Side-chain replacements in a nanobody against holo-[acyl-carrier-protein] synthase

The target was bacterial holo-[acyl-carrier-protein] synthase: MPVVGVGTDVADVARFARLLERGGQRFLERWFRPTEVEWLNTKKARARHTAAQFAAKEAALKAVRVPDLGPVRWREIEITHGLHGSPGVVVHGSVRELADAAGVSDFHLALWHDDRVATATVVAVSEPARQLP

The starting nanobody, numbered sequentially along its chain, was: QVQLQESGGGLVQAGGSLRLSCTASGRTFSDLSMGWFRQAPGKEREFVATVLWDGDDPDYADSVKGRFTISRDNAKNTVYLQMNSLKPEDTAVYYCAAGWTPGSKYPSKYRYWGQGTQVTVSS

Here is the predicted structure of the unmutated complex.
Amino acid sequence: MPVVGVGTDVADVARFARLLERGGQRFLERWFRPTEVEWLNTKKARARHTAAQFAAKEAALKAVRVPDLGPVRWREIEITHGLHGSPGVVVHGSVRELADAAGVSDFHLALWHDDRVATATVVAVSEPARQLP
Amino acid sequence: QVQLQESGGGLVQAGGSLRLSCTASGRTFSDLSMGWFRQAPGKEREFVATVLWDGDDPDYADSVKGRFTISRDNAKNTVYLQMNSLKPEDTAVYYCAAGWTPGSKYPSKYRYWGQGTQVTVSS
Repeated sequence: MPVVGVGTDVADVARFARLLERGGQRFLERWFRPTEVEWLNTKKARARHTAAQFAAKEAALKAVRVPDLGPVRWREIEITHGLHGSPGVVVHGSVRELADAAGVSDFHLALWHDDRVATATVVAVSEPARQLP
Repeated sequence: QVQLQESGGGLVQAGGSLRLSCTASGRTFSDLSMGWFRQAPGKEREFVATVLWDGDDPDYADSVKGRFTISRDNAKNTVYLQMNSLKPEDTAVYYCAAGWTPGSKYPSKYRYWGQGTQVTVSS
């Protein structure tokens, strides 16, 4: 599958811990879809996972390589957890339109985090040229 | 797009104080995290301070903690850097930065940058 772009990002876990302490569910709802909020609320180390999920959204946006769009609709970049908990990226709305225009058909996501930092790497790929029979 | 304009730089004696301002264009200032970075000649750009969109949770580089204060006035679309007890090593071009994510010490979190304002601290 041809690579359209690669994005990486890093987030400060302590900063997200303070954001969660201050804003609670309202903070999460600003950046995350209901399914993402529900998943995050199941985590004991919620700050680490929140930081990682946010870094993943940033990395995905970078991997699409779109120009400055103004305020990013962060809820349109969904981080999913599939079978066996593997992380993935699904884009919606205007972000999906931009990804489609850039030729992106799929995303691959890798995450890492500890108590200090969270990192994410996203590879955006296109469909092979032979998808037509 | 957001445009940023710094002001308030200048020449000041060591031990003195200076207040930088950065005014943002656009109606979305209250959605932005704001930060200050600086770059001395021959050095890489370094983090100075950051503050969230609502003025809360400021964070500072270790080299400026206790001396510098970041604040913002969302009604005026302006972020400030109050610099006290200035030292010659604080001499640099100071840049205002803005981003759509929770701000941090990482320059990559900031999408928009001002042109910079020179601060010179004489001994």

All structures and binding outcomes here were predicted by computation, and none came from an assay.

The first variant put isoleucine in place of Pro102 and serine in place of Arg111, both in the binder's CDR3. I'd call the pair a predicted loser for binding. Pro102 had nestled against the target's hydrophobic Phe16, Leu19, Trp31 and Phe54, while Arg111 had only grazed Leu61 and Leu69. The variant had no reliable pose, and neither replacement could be blamed alone. The starting design remained the current lead.

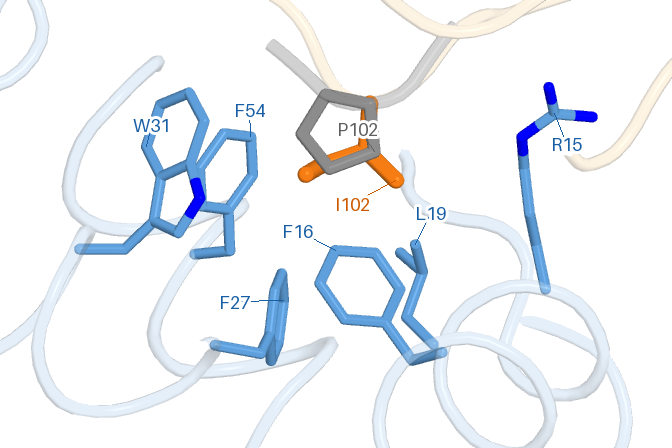
Isoleucine (orange) in place of Pro102 (gray), with the target's Phe16, Leu19, Trp31 and Phe54 in blue. The close-ups each come from a single predicted structure, whose polar contacts are dashed; some don't hold up in repeat predictions, and the text doesn't count them.

With phenylalanine in place of Tyr112 in CDR3, the complex was predicted to form about as readily. The tyrosine had touched and hydrogen-bonded to the target's Asp68, whereas phenylalanine, lacking the hydroxyl, made no lasting contact. That exchange apparently mattered little, and the current lead kept its tyrosine.

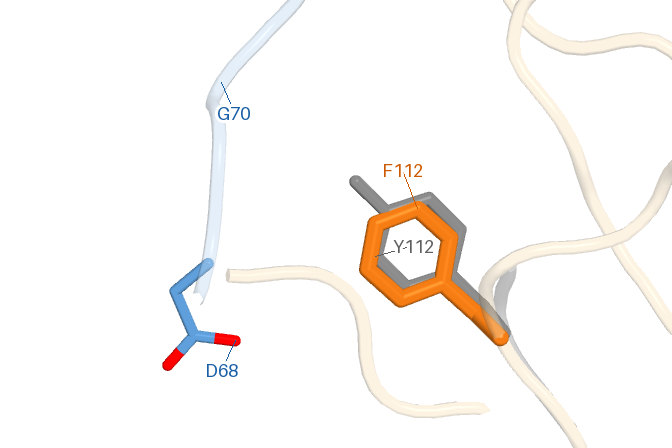
Phenylalanine in place of Tyr112, near the target's Asp68 and Gly70.

My read on isoleucine in place of Asp56, in CDR2, was no real difference in predicted affinity. The aspartate had formed a salt bridge with the target's Arg22. Isoleucine still leaned on that arginine without pairing with its charge, suggesting that the bridge was dispensable. The replacement was not kept.

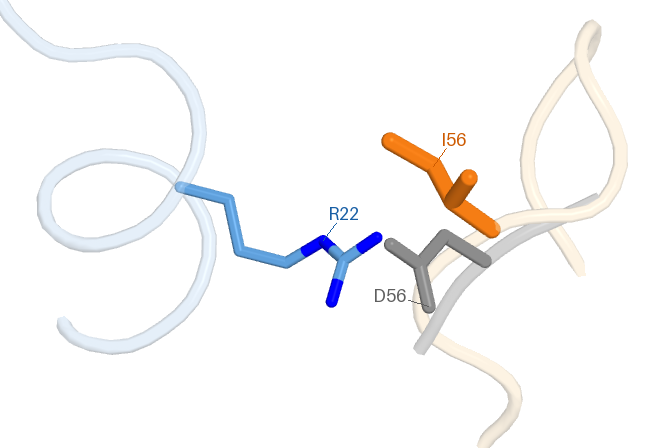
Isoleucine in place of Asp56, beside the target's Arg22.

Alanine in place of Asp56 registered as affinity-neutral in the model. The small side chain gave up the salt bridge and scarcely reached the target's Arg22, so even the packing here seemed to count for little. The current lead was unchanged.

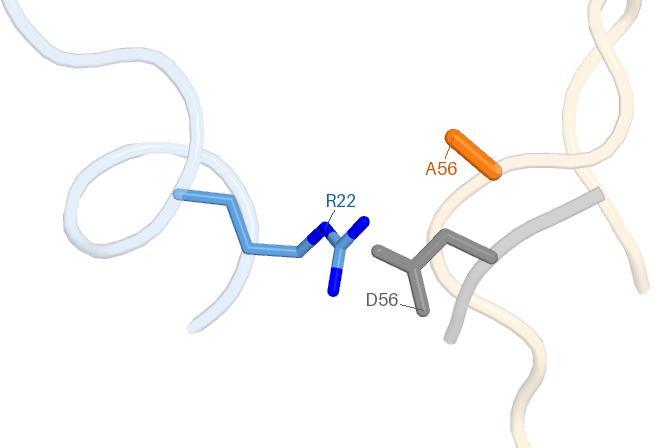
Alanine in place of Asp56, with the target's Arg22.

I'd call glutamine in place of Pro102 a heavy loser for predicted binding. The proline's fit against the target's Phe16, Leu19, Trp31 and Phe54 gave way to an uncertain pose. Proline both restrains a loop and offers a compact nonpolar ring, and a flexible, polar glutamine probably served neither role. Proline stayed.

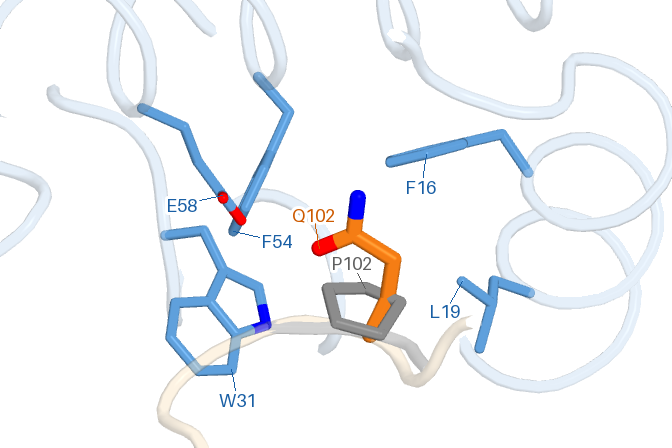
Glutamine in place of Pro102, among the target's Phe16, Leu19, Trp31 and Phe54.

With tryptophan in place of Thr50 in CDR2, the complex was expected to form less readily. Threonine had only brushed the target's Arg15, and the variant could not be placed with confidence. There may have been no room for so large a ring, and it was dropped.

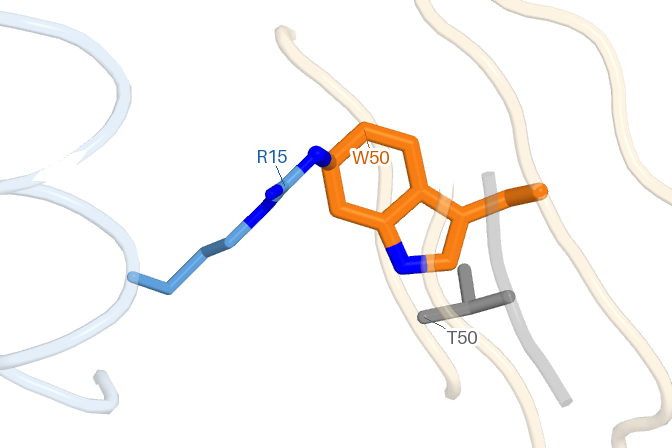
Tryptophan in place of Thr50, near the target's Arg15.

My read on serine in place of Pro102 was a loss in predicted affinity, and it too was discarded. No dependable pose replaced the proline's contacts with the target's hydrophobic patch. With both small and larger substitutes faring poorly, the ring's particular shape and stiffness seemed to matter more than size.

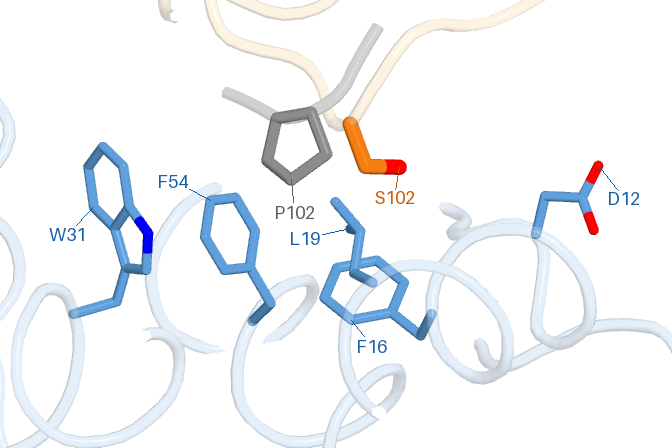
Serine in place of Pro102, with the target's Phe16, Leu19, Trp31 and Phe54.

Lysine in place of Ser104, in CDR3, came out as affinity-reducing in the prediction. Serine had lain just within reach of the target's Arg15, while the lysine variant found no convincing pose. A long, positive side chain beside an arginine may have been repelled or crowded. Serine was retained.

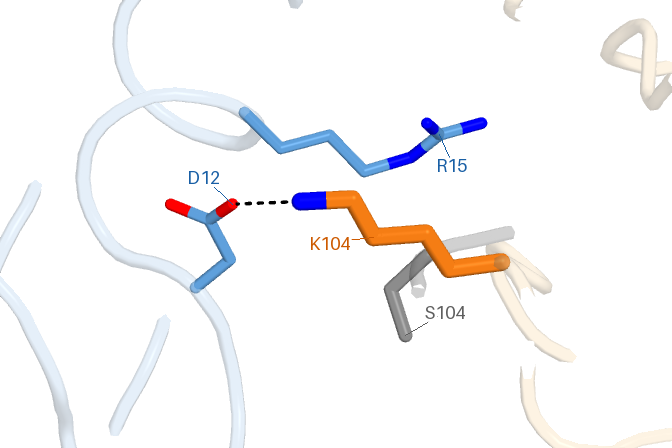
Lysine in place of Ser104, near the target's Asp12 and Arg15.

I'd count lysine in place of Thr101, also in CDR3, a predicted loser. Threonine had rested against the target's Phe54, Glu58 and Trp74 and hydrogen-bonded to Glu58. Lysine might in principle have paired with that glutamate, but no trustworthy pose emerged, perhaps because the space was too tight. The starting design was still the current lead.

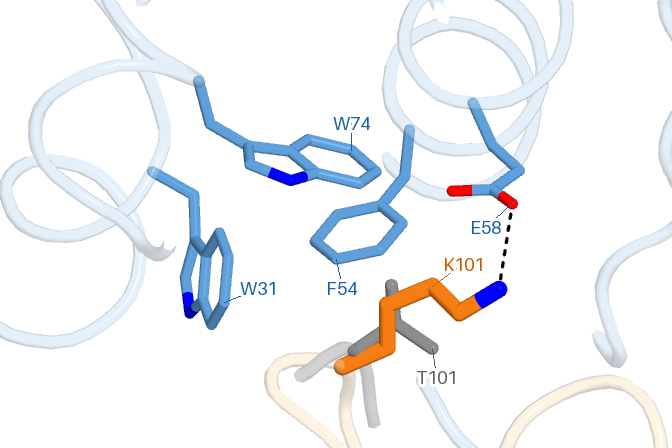
Lysine in place of Thr101, with the target's Phe54, Glu58 and Trp74.

With leucine in place of Asp31 in CDR1 and tyrosine in place of Lys105 in CDR3, the complex was predicted to form more readily. Asp31 had hardly touched the target's Arg30, and Lys105 had held no stable contact. Now leucine sat against the target's Pro71, a natural nonpolar partner, and the tyrosine ring lay on its Asp12 and Arg15.

The charge pairs also shifted. The binder's Asp54 and Asp56 lost their salt bridges to the target's Arg22, while Asp56 gained one to Arg26 and Asp59 one to Arg15. The credit could not be divided between the replacements, and both went into the current lead.

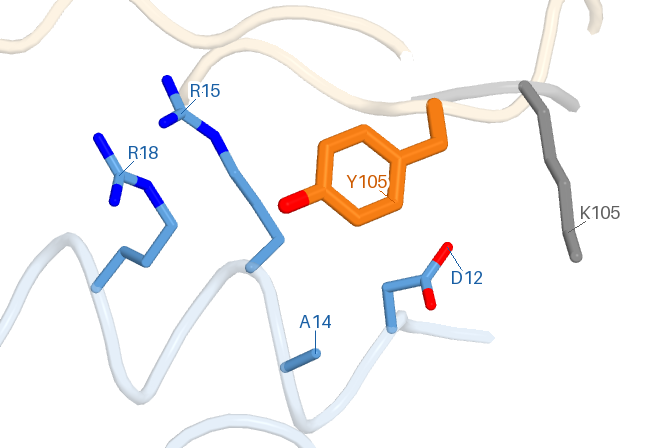
Tyrosine in place of Lys105, with the target's Asp12, Ala14, Arg15 and Arg18.

My read on phenylalanine in place of Tyr106, in CDR3, was little change in predicted affinity. Tyrosine had covered the target's strand at Val10, Ala11 and Asp12, and phenylalanine kept the contacts with Ala11 and Asp12. The ring therefore seemed sufficient without its hydroxyl, though the current lead kept tyrosine.

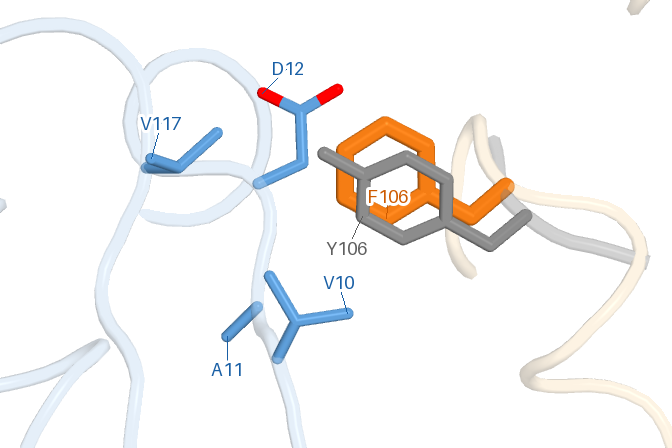
Phenylalanine in place of Tyr106, along the target's Val10, Ala11 and Asp12.

Alanine in place of Trp53, in CDR2, was modelled as strongly affinity-enhancing. Tryptophan had pressed on the target's Arg30 and Trp31, whereas alanine made no persistent contact. Lost contacts could not explain a gain, but the bulky ring may have kept the rest of the binder from settling. This variant became the current lead.

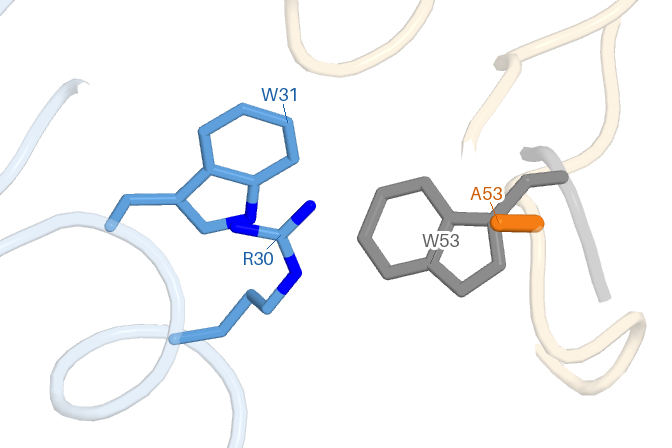
Alanine in place of Trp53, opposite the target's Arg30 and Trp31.

I'd call glycine in place of Thr101 a winner for predicted binding. In the current lead, threonine had packed against the target's Phe54 and Trp74, and glycine only skimmed those residues and Trp31. As with lysine here, room was a plausible explanation: removing the side chain may have relieved crowding or let the loop bend more comfortably. Glycine was carried forward.

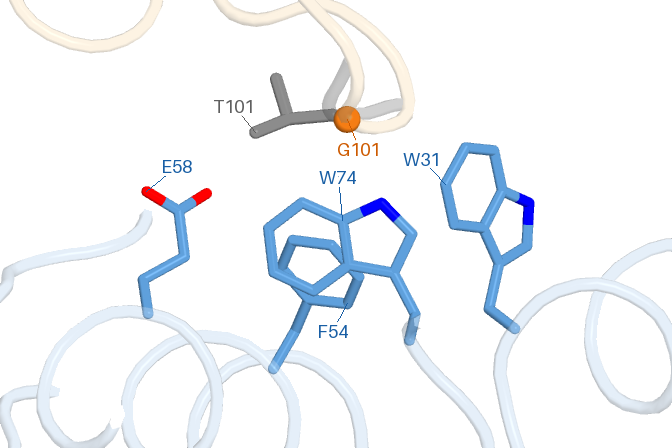
Glycine in place of Thr101, with the target's Trp31, Phe54 and Trp74.

With tryptophan in place of Tyr105, the complex was expected to form far less readily. Tryptophan kept the tyrosine's contacts with the target's Asp12 and Arg15 and also reached Ala14, so the contacts did not account for the drop. Its larger ring may have fitted awkwardly. Tyrosine stayed.

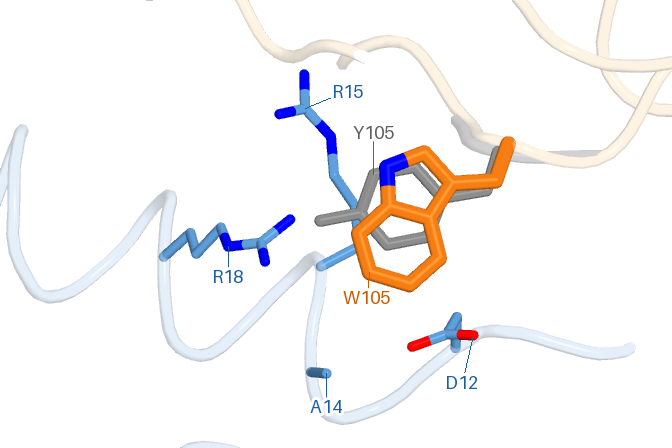
Tryptophan in place of Tyr105, against the target's Asp12, Ala14 and Arg15.

My read on serine in place of Gly101 was a loss in computed affinity. Serine packed against the target's Phe54, which glycine had merely grazed. Even a small side chain thus seemed unwelcome, consistent with a cramped site or a turn that needed glycine's flexibility. The current lead kept glycine.

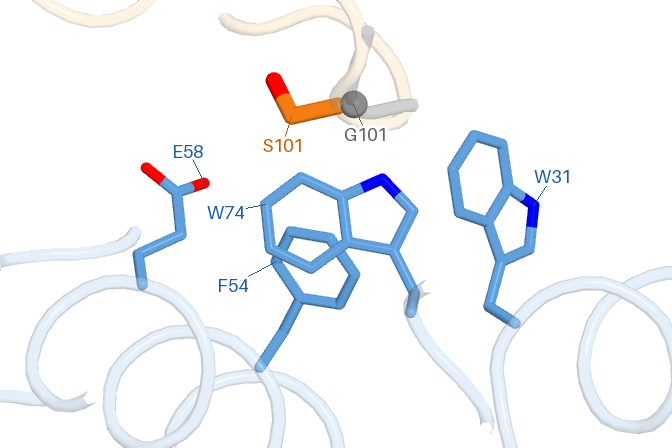
Serine in place of Gly101, beside the target's Phe54.

Aspartate in place of Gly99, in CDR3, was predicted to be affinity-enhancing. Glycine had made no regular contact, and aspartate sat near the target's Glu58, a like-charge pairing that would normally be unfavorable. However, the binder's Arg111 took over from Lys109 in a salt bridge to Glu58, and its Asp57 gained one to the target's Arg18. The benefit may have come indirectly from this rearrangement, and the replacement was kept.

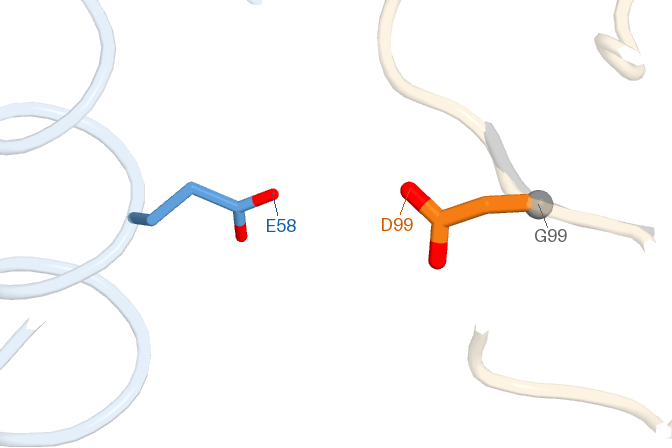
Aspartate in place of Gly99, near the target's Glu58.

That variant was the best overall, combining Leu31, Ala53, Asp99, Gly101 and Tyr105. It had a confidently modelled interface and was predicted to bind far better than the starting design.

Its sequence was: QVQLQESGGGLVQAGGSLRLSCTASGRTFSLLSMGWFRQAPGKEREFVATVLADGDDPDYADSVKGRFTISRDNAKNTVYLQMNSLKPEDTAVYYCAADWGPGSYYPSKYRYWGQGTQVTVSS

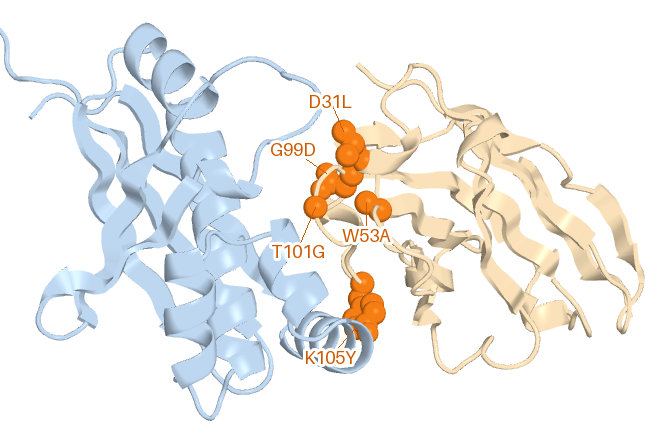
The final complex, with the target in pale blue, the binder in pale orange and the side chains that differ from the start as orange spheres.

Against this target, the predictions favored an interface carried largely by CDR3. Proline at binder position 102 met the target's Phe16, Leu19, Phe27, Trp31 and Phe54, with glycine preferred just before it. The binder's Trp100, never varied, lay along the target's Gly70 to Val72 and Trp74. Tyrosine at 105 and either tyrosine or phenylalanine at 106 covered the area around the target's Asp12, while leucine at 31, introduced together with Tyr105, met its Pro71.

The favored design also matched charges, setting its Asp57 and Asp59 against the target's Arg15, Arg18 and Arg22, its Lys109 against Asp9, and its Arg111 against Glu58. Aspartate was preferred to glycine at binder position 99, and alanine to tryptophan at 53, whereas the charge at 56 and the hydroxyl at 112 appeared optional. The predictions argued against replacing Pro102, against tryptophan at 50, 53 or 105, against lysine at 104, and against the side chains tried at 101, where leaving room seemed worth more than adding contact.